# Mutating a nanobody against 7,8-dihydroneopterin aldolase

The surface covered by this nanobody was mostly helical, with loop residues at its margin, and it mixed charged, polar and nonpolar side chains. It belonged to 7,8-dihydroneopterin aldolase from Eisenbacteria bacterium. All structures and binding effects described here were computed, and none was measured.

Target sequence, possibly one domain of the enzyme: MDRMSLVNMVLFPRLGVTEWEKEGVNKVALDLDLYLDMEAAAREDRMSATVDYSEVYTRVQEVSKVRKYHLIESLTHDIVQTVFESFPQVVRVVARLRKKNLPFDANLDHVEVSLDRSR

Starting nanobody: QVQLQESGGGLVQAGGSLRLSCAKSGRTYGFSVMGWFRQAPGKEREFVAAISLLIGKTNYADSVKGRFTILRDKGMNTAYLQMNSLEPEDTAVYYCAAGSILGTSAEEYEFWGQGTQVTVSS

The predicted pose of the binder on its target:
């Protein structure tokens, strides 16, 4: 199945798990894989036959700001749901959200949440 | 510029129901949160309910939980407020608002409707 990916999209969501996690320090990075049939768009060279990735980018940015999230799982869930509700052509979404700035002394590169959902 | 058009207000007996509607128009990329506030005579404007058109998440004032339901129509940029079990204390002008954050404070909403009167008689 054909796929469009937005890779390493940086977000600054409102995350509030502990008192030292404040605005501006809650940087996360997102890989977003959108599965859709791209045959018509490819043959016809038409924007209306595909998903507009600038619209996807904008809506994901809006979701990250719309409320305070206590869990990165919840933010990732809302991102996936927004994609399904806004882009009817998309039949499967894989979202991988990474957080490097952890609230404990950790010898790892990041924590990643991965959600894989189909319609 | 965002414009908001309310409808559905009116007079209803205590215990009755009304449905308010608010349609958002204009080119609005970021103002996806729609809320309802109300103001009774001599009182401050108070939060009633809000919904994100993007994520469907809702907030309710404690005074209306269980009685009011806020709903969205994604395709029409419209929010609805279903008001059940109405009490005389619910009498107020109801204002639709739009903003970017799913908040409970009027300051978080950038655009406002003209208001629609809801009157609940004993």
């Amino acid at each position: 199945m054909d796929r469009m990916s937005l890779v390493n999209m940086v977000l600054f969501p409102r995350l509030g798990v502990t008192e030292w996690e404040k605005e501006g320090v809650n940087k996360v990075a997102l890989d977003l894989d959108l599965y859709l049939d791209m045959e018509a768009a490819a043959r016809e060279d038409r924007m209306s036959a595909t998903v507009d990735y600038s619209e996807v980018y904008t809506r994901v940015q809006e979701v990250s700001k719309v409320r305070k999230y206590h869990l990165i799982e919840s933010l990732t869930h809302d991102i996936v749901q927004t994609v399904f509700e806004s882009f009817p052509q998309v039949v499967r979404v894989v979202a991988r959200l990474r957080k490097k700035n952890l609230p404990f002394d950790a010898n790892l590169d990041h924590v990643e949440v991965s959600l894989d959902r189909s319609r | 510029q965002v414009q908001l058009q309310e409808s559905g207000g009116g007079l209803v007996q205590a215990g009755g129901s009304l449905r308010l509607s608010c349609a958002k128009s204009g080119r609005t990329y970021g103002f996806s949160v729609m809320g309802w506030f109300r103001q009774a005579p001599g009182k401050e404007r108070e939060f009633v309910a809000a919904i994100s058109l993007l994520i469907g998440k809702t907030n309710y004032a404690d005074s209306v939980k269980g009685r009011f339901t806020i709903l969205r129509d994604k395709g029409m940029n419209t929010a609805y407020l279903q008001m059940n079990s109405l009490e005389p204390e619910d009498t107020a002008v109801y204002y639709c608002a739009a903003g970017s954050i799913l908040g409970t404070s009027a300051e978080e909403y950038e655009f406002w409707g003209q208001g629609t009167q809801v009157t609940v008689s004993s």

Residues are numbered sequentially along each chain, not by an antibody scheme. Each step made one mutation in the baseline, the best nanobody up to that point.

## Step 1: p.Ile55Met

Ile55, in the nanobody's CDR2 loop, lay against target Val63, Val66 and Asp78. Its replacement by methionine was strongly disfavored by the calculation, and the baseline stood. The variant could not be placed reliably on the target. A longer, more flexible chain may have fitted this site less well than branched isoleucine.

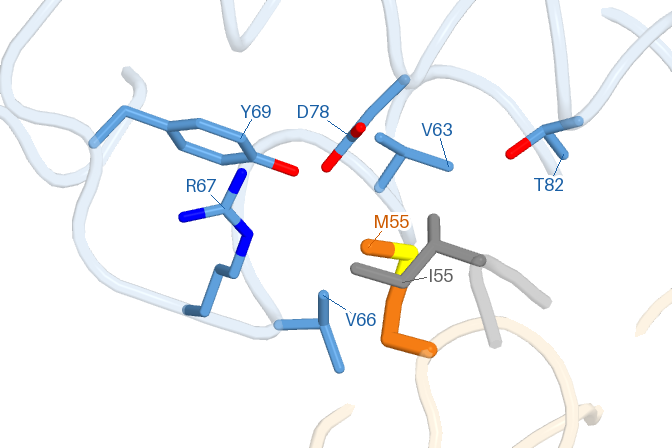
The p.Ile55Met site, with the old side chain in gray, the new one in orange and target residues, including Val63, Val66 and Asp78, in blue. Dashes in these pictures mark polar contacts in a single prediction; the discussion ignores those that don't recur across predictions.

## Step 2: p.Ala106Leu

Ala106 in CDR3, which had no consistent contact with the target, became leucine. Predicted affinity was essentially unchanged, and alanine stayed. Leucine also made no lasting contact, so its extra nonpolar surface apparently had nothing to bury against.

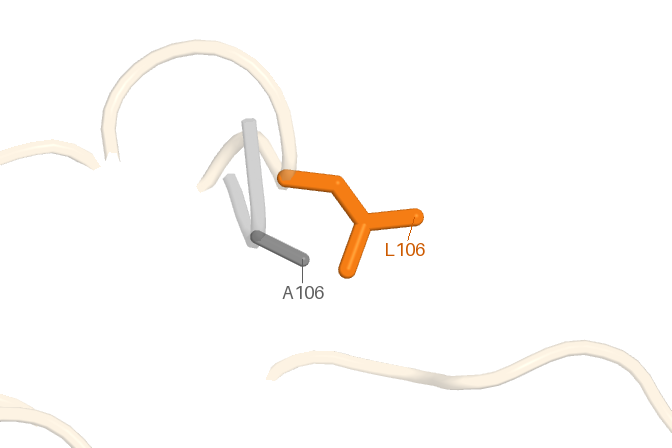
The p.Ala106Leu site, with no target residue near enough to be drawn.

## Step 3: p.Ser52Tyr

Ser52 in CDR2 only grazed target Val66. Tyrosine here was expected to enhance affinity, and the variant became the baseline.

The ring rested on target Val63 and Val66, probably covering nonpolar surface that serine was too small to reach. The interface also rearranged. Nanobody Tyr29 gained contact with target Glu55, including a hydrogen bond, and with Arg59. Meanwhile, nanobody Leu54 left Glu62 and Val63, and Ile55 left Val63.

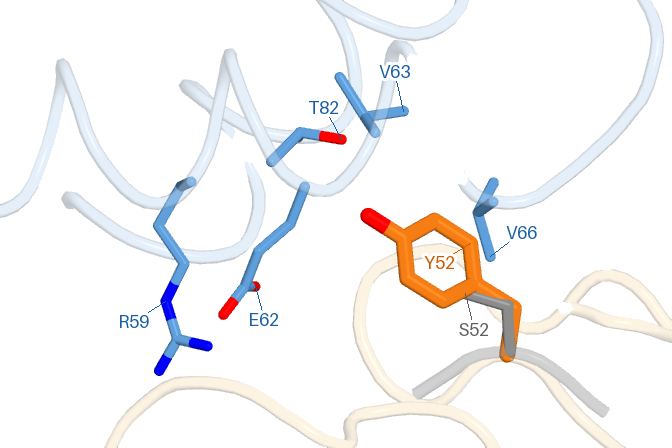
The p.Ser52Tyr site beside target Glu62, Val63 and Val66.

## Step 4: p.Ile55Phe

Nanobody Ile55, now resting against target Asp78, Gln81 and Thr82, was changed to phenylalanine. A large reduction in affinity was expected, so isoleucine remained. No dependable binding mode emerged. Together with the methionine result, this suggested that the site required a compact shape as well as hydrophobicity.

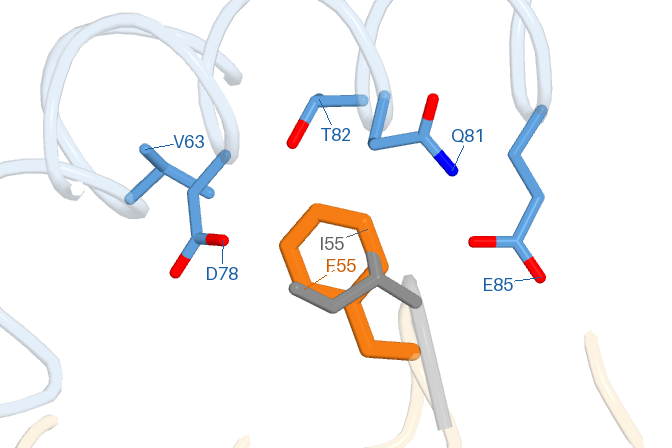
The p.Ile55Phe site near target Asp78, Gln81 and Thr82.

## Step 5: p.Ser32Tyr

Tyrosine replaced CDR1 Ser32, which formed a hydrogen bond with target Glu62. The calculation had no clear preference, and the baseline kept serine.

Tyr32 lay against target Arg59 and Glu62 and hydrogen-bonded to Arg59. However, the serine's bond was gone, as were the contacts of nanobody Tyr29 with Glu55 and Arg59. Gains and losses seemed to cancel.

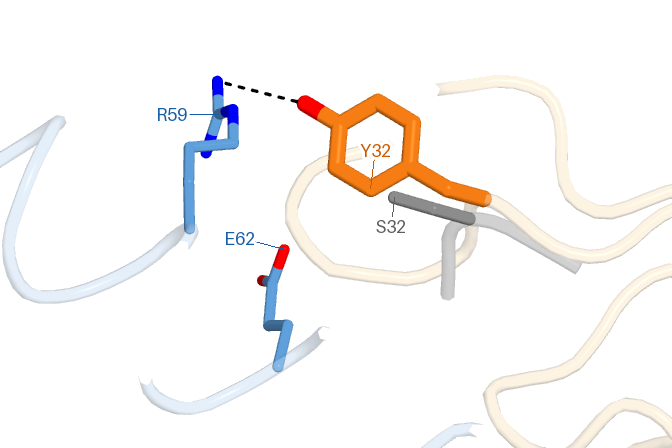
The p.Ser32Tyr site with target Arg59 and Glu62.

## Step 6: p.Lys57Arg

Lys57 in CDR2 lay against target Arg67, bringing like charges together. Exchanging it for arginine left predicted affinity about where it was, and the mutation was not kept. Arg57 formed a salt bridge with target Asp78 but still pressed against Arg67. The persisting repulsion may have limited the value of the new ion pair.

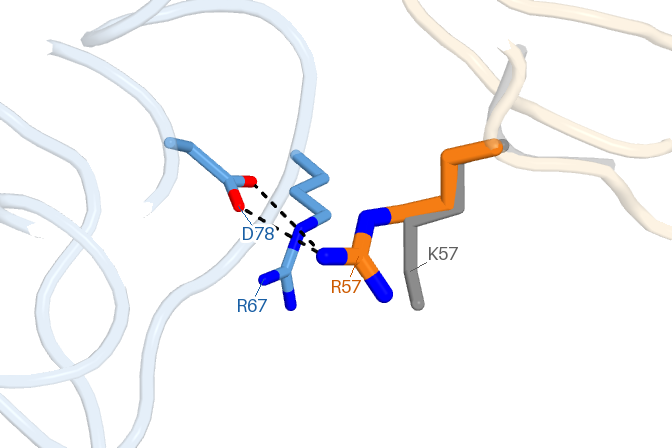
The p.Lys57Arg site with target Arg67 and Asp78.

## Step 7: p.Leu54Ile

Leu54 in CDR2, touching target Arg59 and Thr82, was replaced by its isomer isoleucine. The calculation favored this mutation, which joined p.Ser52Tyr in the baseline.

Ile54 itself retained only the Thr82 contact, but nanobody Tyr52 now lay against target Glu62 and hydrogen-bonded to it. Moving the side-chain branch closer to the backbone may have let the tyrosine settle better. If so, the benefit arose through a neighbor.

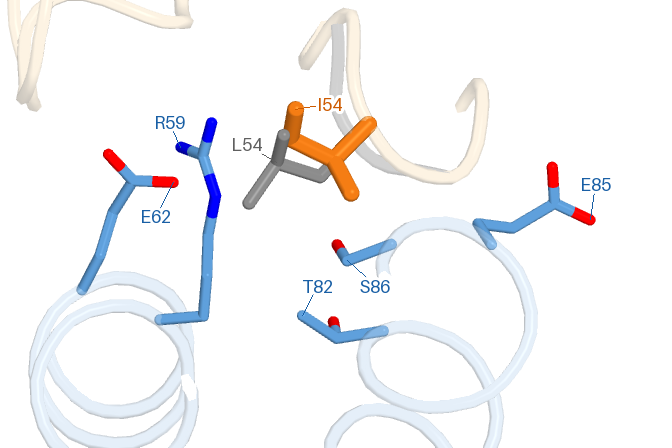
The p.Leu54Ile site near target Arg59, Glu62 and Thr82.

## Step 8: p.Gly30Phe

Gly30 in CDR1, in marginal contact with target Glu62, was mutated to phenylalanine. This was expected to reduce affinity sharply, and glycine was retained. The variant had no credible docked arrangement. The ring may have lacked room, or the loop may have needed a backbone conformation accessible mainly to glycine.

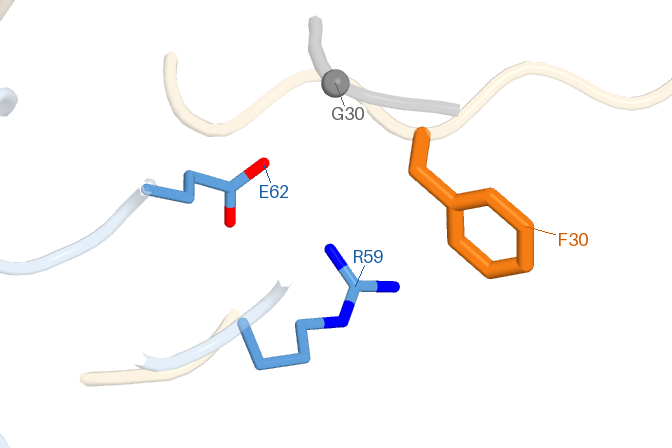
The p.Gly30Phe variant laid onto the baseline pose, with target Arg59 and Glu62.

## Step 9: p.Tyr52Arg

Nanobody Tyr52 contacted target Glu62, Val63 and Val66, with a hydrogen bond to the glutamate. Arginine in its place was heavily disfavored by the calculation and was discarded. No trustworthy complex was obtained. Although arginine could in principle pair with Glu62, its charged group was probably a poor cover for the valines.

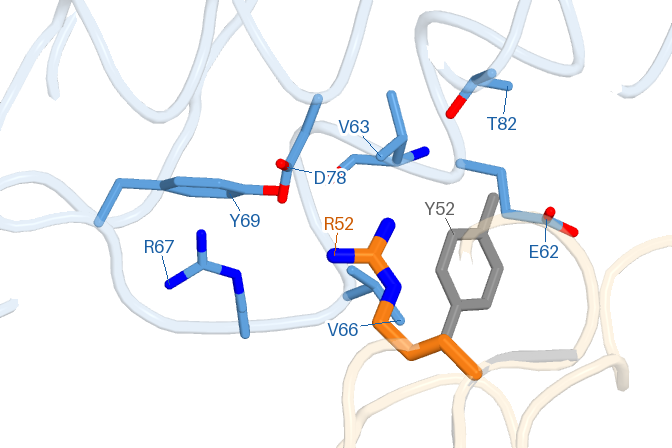
The p.Tyr52Arg variant laid onto the baseline pose, near target Glu62, Val63, Val66 and Arg67.

## Step 10: p.Lys57Ser

Nanobody Lys57, still close to the positive charge of target Arg67, was shortened to serine. The mutation was expected to enhance affinity and was carried into the baseline.

Ser57 merely brushed target Asp78, while Leu102 in CDR3 gained contact with Arg67. Removing the charge probably relieved a repulsion that arginine had preserved, and the smaller side chain may have freed Arg67 to meet the leucine.

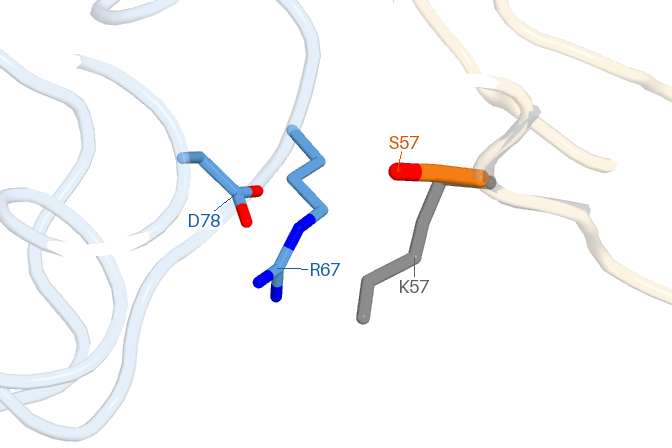
The p.Lys57Ser site with target Arg67 and Asp78.

## Step 11: p.Tyr52Lys

Lysine was substituted for nanobody Tyr52, which still bonded to target Glu62 and covered Val63 and Val66. Affinity was expected to fall steeply, and the baseline was unchanged. The variant's position on the target was unresolved. As with arginine, a flexible, positive chain seemed unable to stand in for the ring.

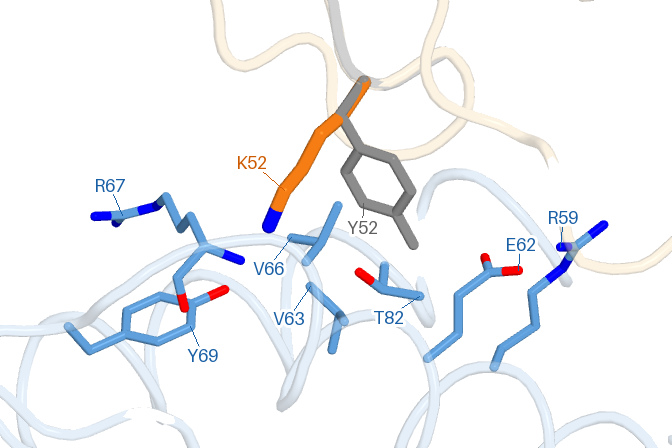
The p.Tyr52Lys variant laid onto the baseline pose, near target Glu62, Val63 and Val66.

## Step 12: p.Tyr52His

The same tyrosine, spanning target Glu62, Val63 and Val66, was changed to histidine. The calculation strongly disfavored the exchange, so tyrosine stayed. Again no reliable complex formed in the model. The smaller, more polar ring may have been unable to cover the valines while reaching the glutamate.

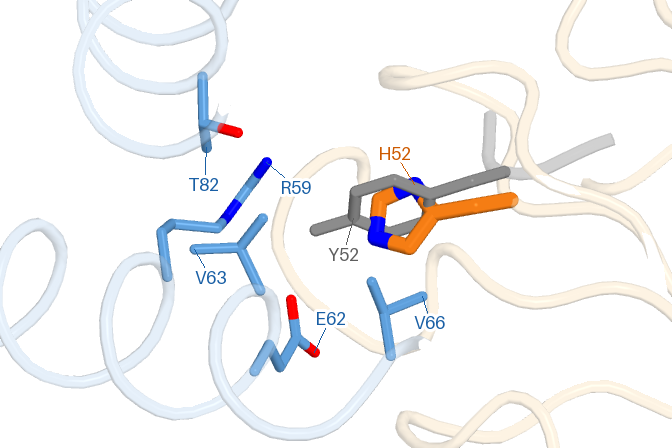
The p.Tyr52His site beside target Glu62, Val63 and Val66.

## Step 13: p.Ile101Pro

Ile101 in CDR3 made only light contact with target Arg14, Lys65 and Val66. Proline here was expected to reduce affinity greatly and was not adopted. No convincing pose was found, an effect the light contacts alone did not explain. Proline restricts the backbone and may have distorted the loop beside nanobody Leu102, whose backbone hydrogen-bonded to that of target Val66.

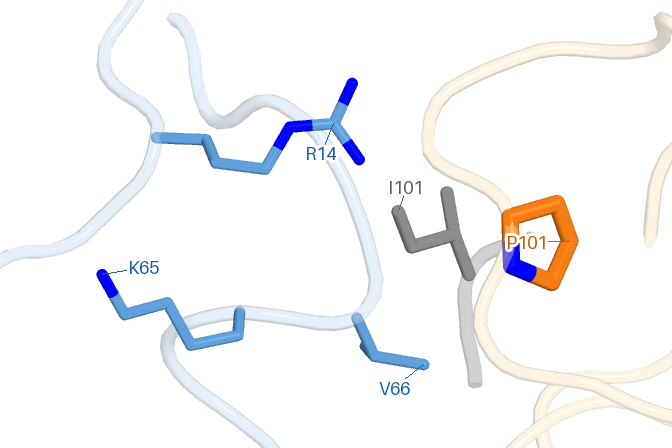
The p.Ile101Pro variant laid onto the baseline pose, with target Arg14, Lys65 and Val66.

## Step 14: p.Val33Pro

Val33 in CDR1, which skimmed target Val66, was replaced by proline. This mutation was disfavored by a wide margin in the calculation, and valine remained.

Pro33 actually made fuller contact with Val66. Elsewhere, however, nanobody Tyr52 lost its hydrogen bond to Glu62, Leu102 left Arg67, and Ile54 lost a contact with Arg59 that it made in this baseline. A local backbone change had plausibly disturbed the adjoining loops.

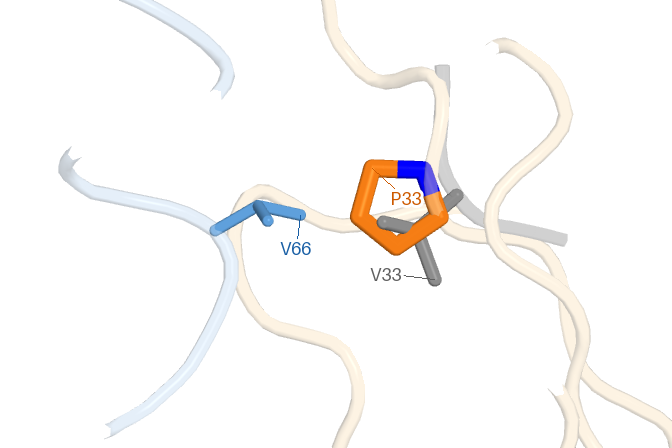
The p.Val33Pro site with target Val66.

## Step 15: p.Leu102Val

Nanobody Leu102 bonded backbone to backbone with target Val66 and laid its side chain against Arg67. Shortening it to valine was expected to reduce affinity, so leucine was kept.

The backbone bond survived, but the Arg67 contact disappeared, presumably because valine lacked the reach. The salt bridge between nanobody framework Arg72 and target Glu85 was also lost, and may have contributed to the decline.

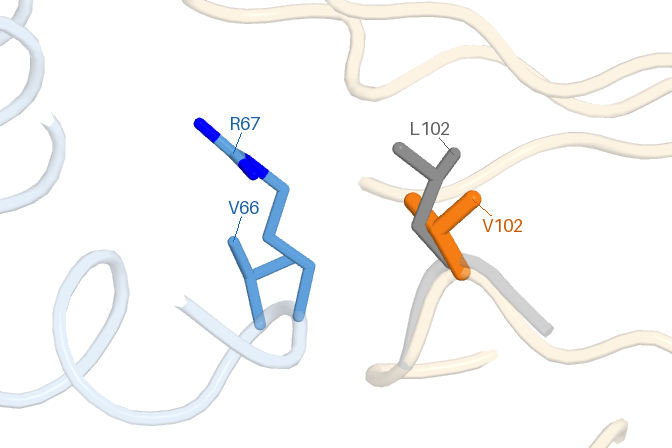
The p.Leu102Val site with target Val66 and Arg67.

## Step 16: p.Tyr52Ser

Nanobody Tyr52, in contact with target Glu62, Val63 and Val66, was returned to the original serine. The calculation strongly disfavored the reversion, and the baseline held.

Ser52 scarcely reached Val66. Nanobody Gly30 regained a backbone hydrogen bond to Glu62, Ile54 moved from Arg59 to Glu62, and Ile55 moved from Gln81 and Thr82 to Val63. These shifts evidently did not compensate, suggesting that the tyrosine both supplied contacts and positioned its neighbors.

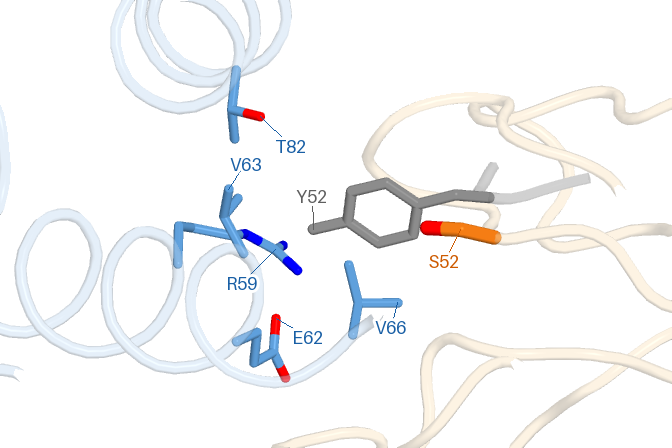
The p.Tyr52Ser site beside target Glu62, Val63 and Val66.

## The resulting nanobody

The best design combined p.Ser52Tyr, p.Leu54Ile and p.Lys57Ser, all in CDR2. It was strongly favored over the starting nanobody by the calculation, although its modelled interface was only moderately certain.

Final sequence: QVQLQESGGGLVQAGGSLRLSCAKSGRTYGFSVMGWFRQAPGKEREFVAAIYLIIGSTNYADSVKGRFTILRDKGMNTAYLQMNSLEPEDTAVYYCAAGSILGTSAEEYEFWGQGTQVTVSS

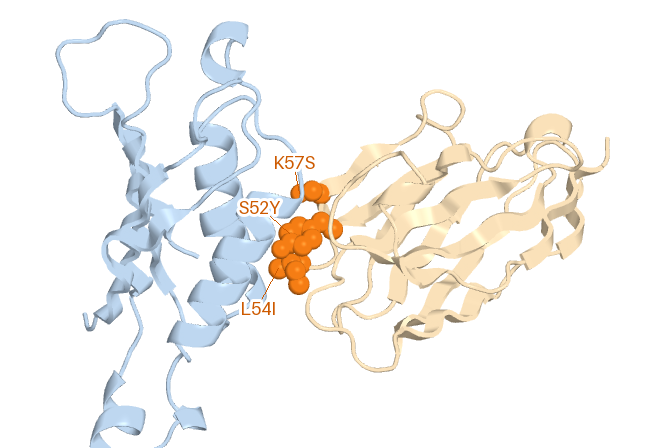
The final complex, with the target in pale blue, the nanobody in pale orange and the side chains that differ from the start as orange spheres.

## What this target wants from a binder

The predictions favored tyrosine at nanobody position 52, covering target Val63 and Val66 while hydrogen-bonding to Glu62. Beside it, they favored compact, branched isoleucines at position 54, against Arg59 and Thr82, and position 55, against Asp78, Gln81 and Thr82. Near target Arg67, they preferred small, neutral serine at position 57 and the reach of leucine at position 102.

Polar links completed the modelled interface: nanobody Ser32 to Glu62, Arg72 to Glu85, and the Leu102 backbone to Val66. Position 32 also tolerated tyrosine, and Arg72 was never varied.

The predictions argued against serine, histidine or a positive side chain at position 52, methionine or phenylalanine at 55, and positive charge at 57. They also disfavored phenylalanine in place of Gly30 and proline at 33 or 101, even though the original residues there made little direct contact.